# Fitting a nanobody to the chaperone SicP

This site on the Vibrio chaperone SicP poses a mixed chemical problem. Leucines, which favor burial away from water, lie beside loop backbone and charged side chains, which need polar partners when covered.

The target sequence is: MNHELLLNRLGEKLGLPLVFDQSNQCMLLLDEHLMVSIAPNDQDWMLRCMLTTVEPEIEGKTFKRALQLNHALNELGIGHIFYEESTRALIYQVRIHSPQNGDEIFEQLTEVVSQYEQLYTDFHQNNLSNEHVTSLGGVHYAD

The starting nanobody (VHH) is: EVQLVESGGGLVQAGGSLRLSCVASGITLSKKSMAWYRQPPGNERDWVATIISSSKLYADSVKGRFTVSRDNAKNTLYLQMNSLEPEDTATYYCWDVDNDIWGQGTLVTVSS

Predicted complex (target, then binder):
Amino acid sequence: MNHELLLNRLGEKLGLPLVFDQSNQCMLLLDEHLMVSIAPNDQDWMLRCMLTTVEPEIEGKTFKRALQLNHALNELGIGHIFYEESTRALIYQVRIHSPQNGDEIFEQLTEVVSQYEQLYTDFHQNNLSNEHVTSLGGVHYAD
Amino acid sequence: EVQLVESGGGLVQAGGSLRLSCVASGITLSKKSMAWYRQPPGNERDWVATIISSSKLYADSVKGRFTVSRDNAKNTLYLQMNSLEPEDTATYYCWDVDNDIWGQGTLVTVSS
Repeated sequence: MNHELLLNRLGEKLGLPLVFDQSNQCMLLLDEHLMVSIAPNDQDWMLRCMLTTVEPEIEGKTFKRALQLNHALNELGIGHIFYEESTRALIYQVRIHSPQNGDEIFEQLTEVVSQYEQLYTDFHQNNLSNEHVTSLGGVHYAD
Repeated sequence: EVQLVESGGGLVQAGGSLRLSCVASGITLSKKSMAWYRQPPGNERDWVATIISSSKLYADSVKGRFTVSRDNAKNTLYLQMNSLEPEDTATYYCWDVDNDIWGQGTLVTVSS
């Protein structure tokens, strides 16, 4: 499988030229705030979506919320949230196993972005001081 | 019979604004991917913006200044261009990516 050819196919579906950069990743900024990194990993593609930077004053609440959401993500089998210490960021990560064509990648990217937006909203709209019910992939999750 | 027609171009001073429209006739605009491209005088066609389903992507050179949108009821794609710079001078084309149909283009000239 040629990852560059597959990225070109995705670009054709998006109507723009895509290339992997010097760090072997392709960065997309959707709706001016949803940052998605695409990187090959052996036969797979790794999608990494920046959720939020962790503020020291609410660090404990932020991590607790991430663990709660990970429980729901694990039940749905749709990725996971991890903490990147160097940037103090929470990252939503999804692996696309052995992608074969542009249509498959485009559909999976669309699904990942939809889930990413819901998670992003959870960390930016809830203030983490509120215990609101959150919907993940059409499934409501209450703490 | 099937065509995309851009309009809204013209002469504008630097710092000004224009709103481009792209109206489809003989076909319904794609719900998946629509794009704006521009061709500066004497240069190749460059990507400006893409709108897909619920997401928008912008070239670095226009980020924060341009907004793409779509009105399916009017079968029209828009490009709102603010804070225009002389480097934005180009013929602007809309592209229905899924159906592979291009418009004729509309000229935008930004003077100093």

Numbering is sequential along each chain, without an antibody scheme. All structures and effects on binding here come from computation rather than experiment. Each mutant is compared with the parent sequence, the best design up to that point, and every change is made in the binder.

## CDR2 and its neighbors

In the binder, I52 rests against the target's L14, S54 grazes D31, Y58 lies on E32 and W95 covers G15. What would you expect I52T/S54K/Y58R/W95E to do to binding?

Result: Probably weaken it greatly. The model finds no reliable docking. Replacing large nonpolar surfaces with polar ones may be costly, but no single change can be blamed.

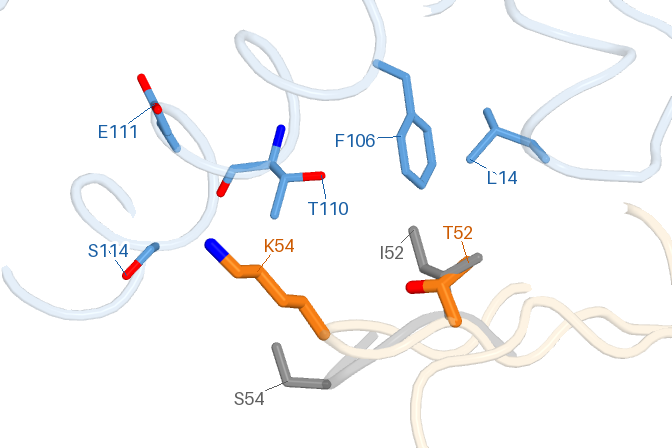
I52T and S54K, overlaid on the parent pose near target L14, F106 and T110, with old side chains gray, new ones orange and target residues blue. These views use one predicted model apiece and draw its polar contacts as dashes; the text counts only contacts that most of the models share.

Binder T50 hydrogen-bonds to the target's L14 backbone, while S54, S55 and Y58 meet D31, L30 and E32 respectively. How does T50D/S54G/S55R/Y58D alter the interaction?

Result: The predicted interaction is greatly diminished, with no convincing complex. Among other possibilities, aspartate at 58 could repel the target's E32.

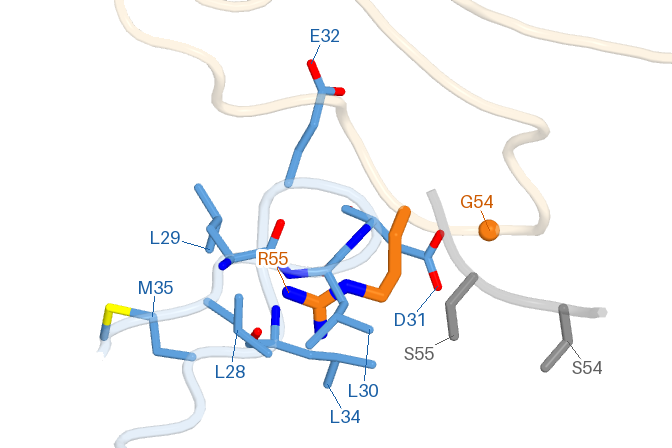
S55R and S54G, overlaid on the parent pose near target L30, D31 and E32.

Binder K32, in CDR1, only brushes the target's F106. Does K32P compromise recognition?

Result: Yes, predicted recognition is severely compromised, and the binder's placement becomes uncertain. So light a contact hardly explains this; proline may distort the loop.

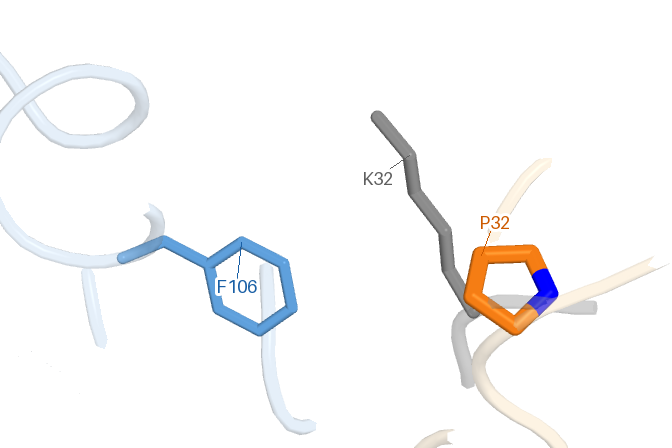
K32P, overlaid on the parent pose beside target F106.

Binder A35 skims the target's G15, V97 leans on it, I52 meets L14, and L57 sits against L28 and L30. Does A35V/I52Y/L57F/V97H raise, lower or preserve binding?

Result: It lowers predicted binding sharply, leaving no dependable arrangement. Every replacement is larger, so crowding is plausible.

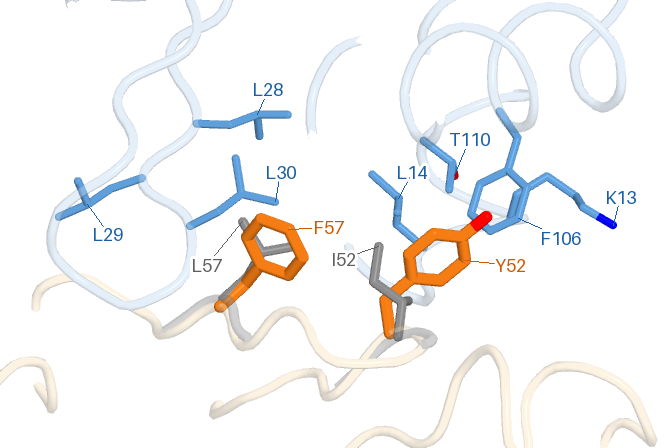
L57F and I52Y, overlaid on the parent pose near target L14, L28 and L30.

## The target's leucine strand and the loops around it

Binder L57 lies on the target's L28 and L30. Is L57V better, worse or the same as the parent sequence for binding?

Result: Much worse in the prediction, with no settled docking. Valine is still hydrophobic, but its shorter, differently branched side chain probably fits these leucines poorly.

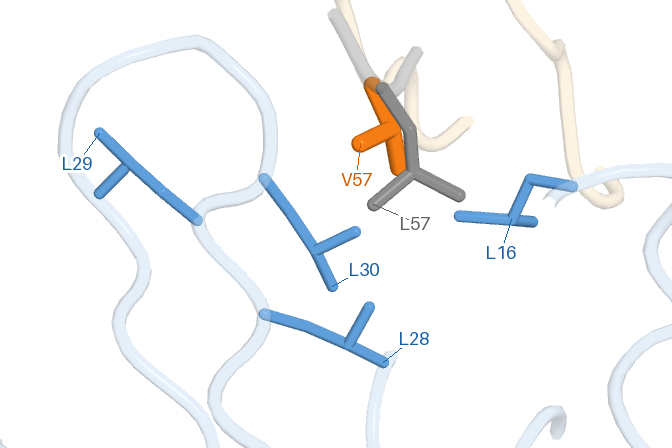
L57V beside target L16, L28, L29 and L30.

The backbone of binder K56 hydrogen-bonds with the target's D31, while I52, S55 and Y58 touch L14, L30 and E32. Does I52T/S55G/K56T/Y58T leave affinity intact?

Result: No, predicted affinity drops steeply, and no trustworthy complex emerges. All these side chains shrink, which may leave CDR2 too little surface to offer.

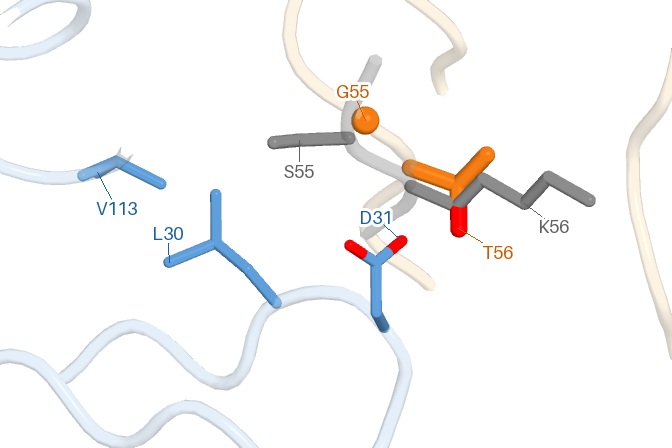
S55G and K56T, overlaid on the parent pose near target L30, D31 and V113.

Binder D98, in CDR3, has no lasting contact with the target. What would you expect D98Y to do to binding?

Result: Probably weaken it greatly. The model cannot place the binder reliably, and the parent's contacts do not explain why.

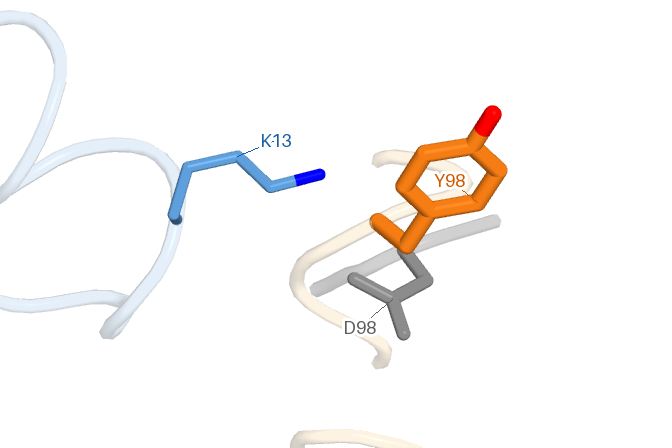
D98Y, overlaid on the parent pose near target K13.

Return to binder L57, against the target's L28 and L30. How does L57Y alter the interaction?

Result: The predicted interaction is diminished, and the docking is uncertain. A flat ring may nest among leucines less well than a branched chain does.

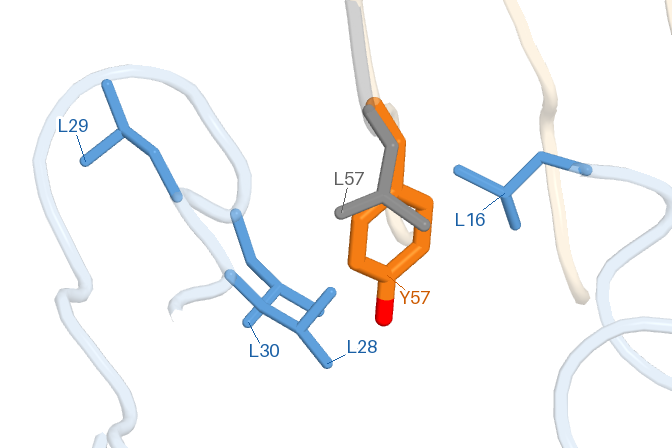
L57Y, overlaid on the parent pose near target L16, L28 and L30.

Phenylalanine offers that ring without its hydroxyl, in place of the same leucine contacts. Does L57F alone compromise recognition?

Result: Yes, predicted recognition is severely compromised, again without a credible complex. Valine, tyrosine and phenylalanine all fall short, suggesting that leucine's shape matters beyond its hydrophobicity. Why tyrosine costs less is unclear.

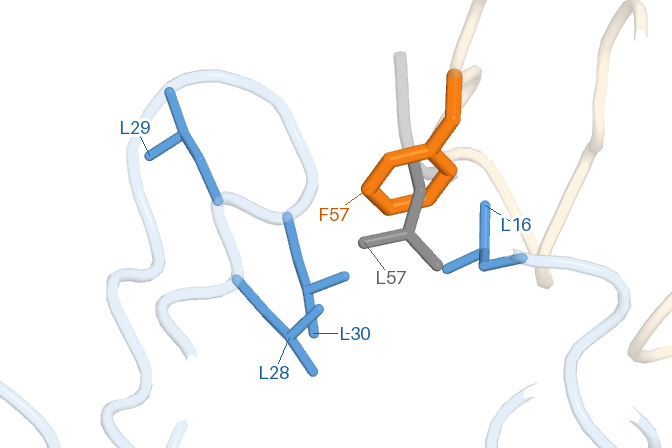
L57F beside target L16, L28, L29 and L30.

## Binder position 33 and the target's backbone

Binder S33, in CDR1, hydrogen-bonds to the backbone of the target's K13. Does S33T raise, lower or preserve binding?

Result: It lowers predicted binding, and the placement becomes doubtful. Threonine keeps the hydroxyl, but its extra methyl may hinder a close approach.

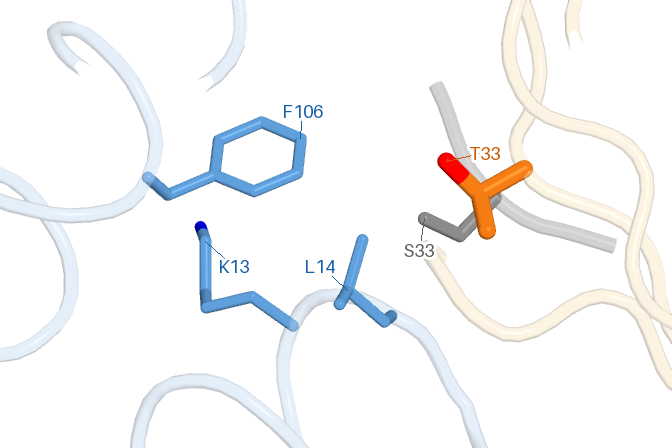
S33T beside target K13, L14 and F106.

Besides that bond from S33, binder S54 grazes the target's D31, S55 meets L30, and L57 meets L28 and L30. Is S33A/S54G/S55T/L57W better, worse or the same for binding?

Result: Much worse in the prediction, with no clear way to dock. The lost hydroxyl at 33 and the bulky ring at 57 are both suspects.

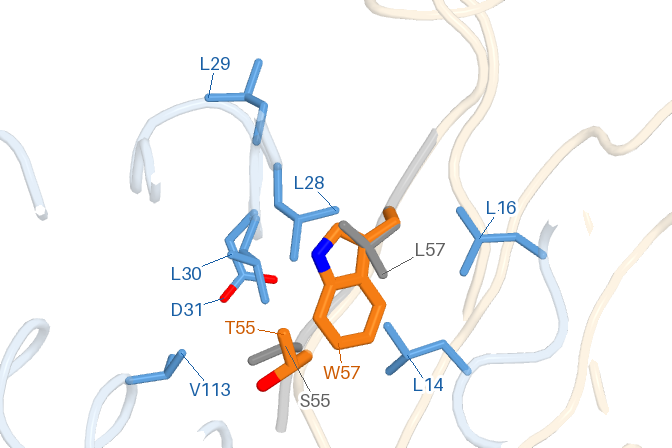
L57W and S55T, overlaid on the parent pose near target L28, L30 and D31.

Binder S33 and T50 bond to the target's backbone at K13 and L14, Y58 lies on E32, and V97 on G15. Does S33R/T50F/Y58H/V97T leave affinity intact?

Result: No, predicted affinity drops steeply, and the complex is unresolved. Swapping small hydroxyl-bearing residues for bulky ones may push the binder off the target's backbone, though this is not tested in isolation.

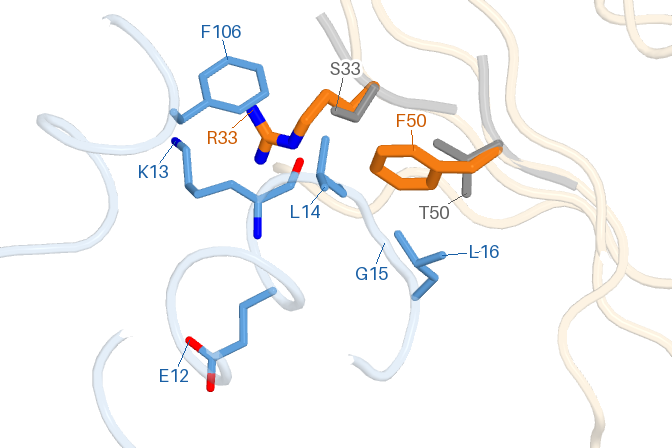
S33R and T50F, overlaid on the parent pose near target K13, L14 and G15.

## The CDR loops and the target's helices

The parent sequence is still the starting design. Its S54 grazes the target's D31, K56 bonds to D31 through its backbone, V97 leans on G15, and D100 has no regular partner. What would you expect S54N/K56R/V97P/D100E to do to binding?

Result: Probably strengthen it greatly, and this mutant becomes the parent sequence. The N54 backbone hydrogen-bonds to the target's E117. R56 keeps the backbone bonds to D31, lies against it and adds a salt bridge. P97 nestles against target K13 and F106, with a backbone hydrogen bond to K13, while E100 forms salt bridges with R9 and K13.

The binder also shifts. Its S33 leaves the target's K13 backbone to touch F106 and bond to T110, Y37 loses its bond to G15, and W47 trades P17 for G15. Better charge pairing and a stiffer CDR3 may both help, but the credit belongs to the set.

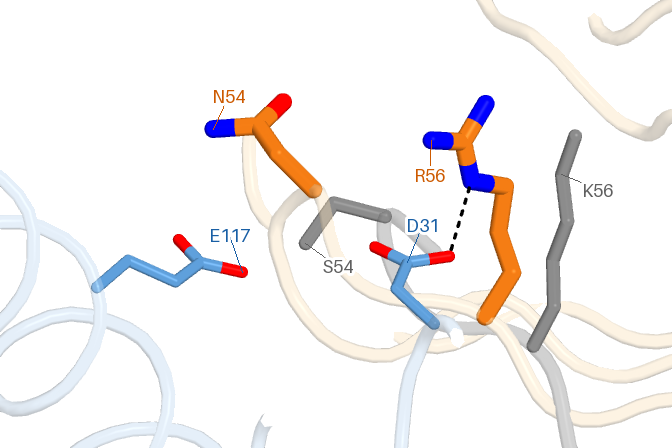
K56R and S54N with target D31 and E117.

In this parent sequence, binder D98 lightly touches the target's K13 and F106. How does D98H alter the interaction?

Result: The predicted interaction is enhanced, and the change is carried forward. H98 lies against target F106, E107 and T110 and hydrogen-bonds to E107. Binder W47 gains a bond to the target's L14 backbone, although binder E100 now sits near the like-charged D103.

Histidine probably suits this spot by offering both a compact ring and a partner for glutamate. Tyrosine was tried in a different parent with a different pose, so the two are not directly comparable.

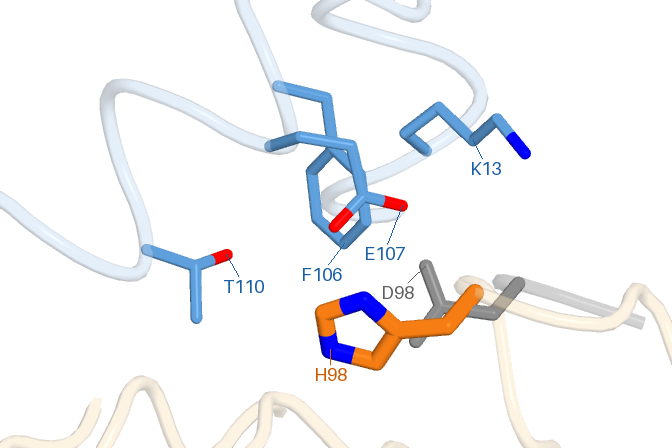
D98H with target K13, F106, E107 and T110.

Binder P97 fits against the target's K13 and F106, with its backbone bonded to K13. Does P97F compromise recognition?

Result: Yes, predicted recognition is severely compromised, and reliable docking is lost. Phenylalanine may overfill the space or release a loop shape that proline holds.

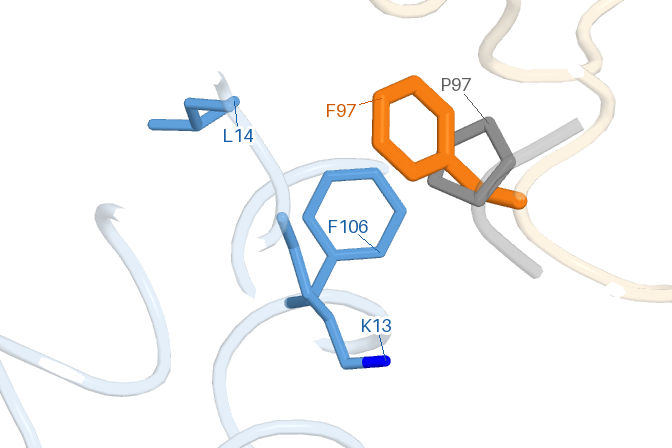
P97F beside target K13, L14 and F106.

Binder K32 now just reaches the target's T110. Does K32Q raise, lower or preserve binding?

Result: It lowers predicted binding, so lysine stays. Q32 has no persistent target contact, and binder H98 no longer rests against E107. Since proline also fares poorly here, lysine may help indirectly, by supporting the loops or complementing the acidic surface nearby.

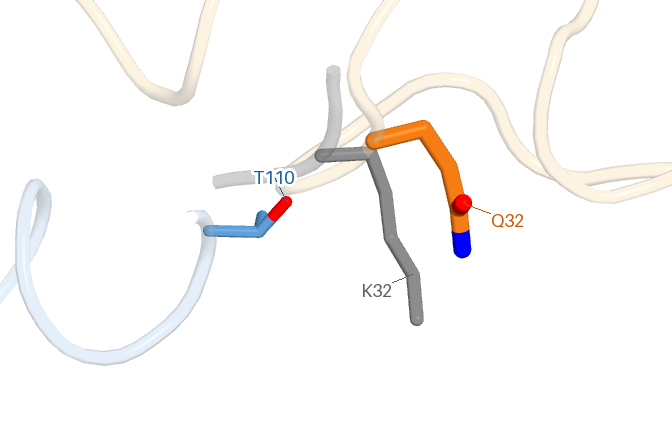
K32Q near target T110.

## What this target wants

The best design carries S54N/K56R/V97P/D98H/D100E. It is predicted to bind far better than the start, and its interface is modelled with confidence.

Its sequence is: EVQLVESGGGLVQAGGSLRLSCVASGITLSKKSMAWYRQPPGNERDWVATIISNSRLYADSVKGRFTVSRDNAKNTLYLQMNSLEPEDTATYYCWDPHNEIWGQGTLVTVSS

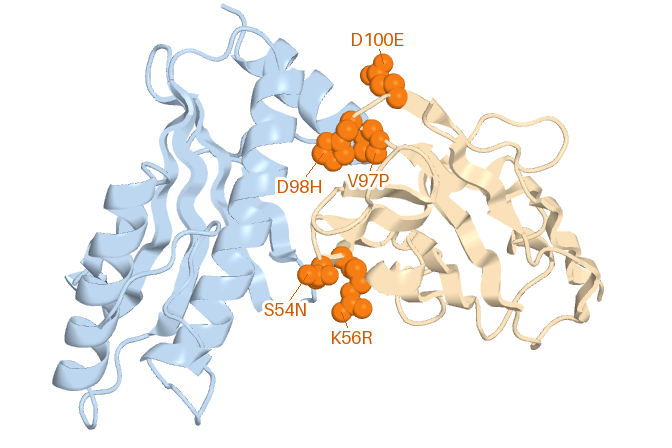
The final complex, with the target pale blue, the binder pale orange and side chains that differ from the start as orange spheres.

The predictions favor closely fitted aliphatic side chains over the target's leucines: binder L57 on L30, and I52 on L14 and V113. Binder W47 and T50 bond to the target's L14 backbone, and W95 lies against K13.

Along the helices, they favor small polar residues: binder S33 bonds to target T110, while S53, S55 and the N54 backbone engage E117. CDR3 does best with a compact proline at 97, against target K13 and F106, and histidine at 98, bonded to E107. Complementary charges complete the interface, with binder R56 at target D31 and binder E100 at R9 and K13, although neither change is tested alone.

The predictions disfavor valine or aromatic rings at binder position 57, phenylalanine at 97, and proline or glutamine at 32. In the starting design, they also disfavor threonine at 33 and tyrosine at 98.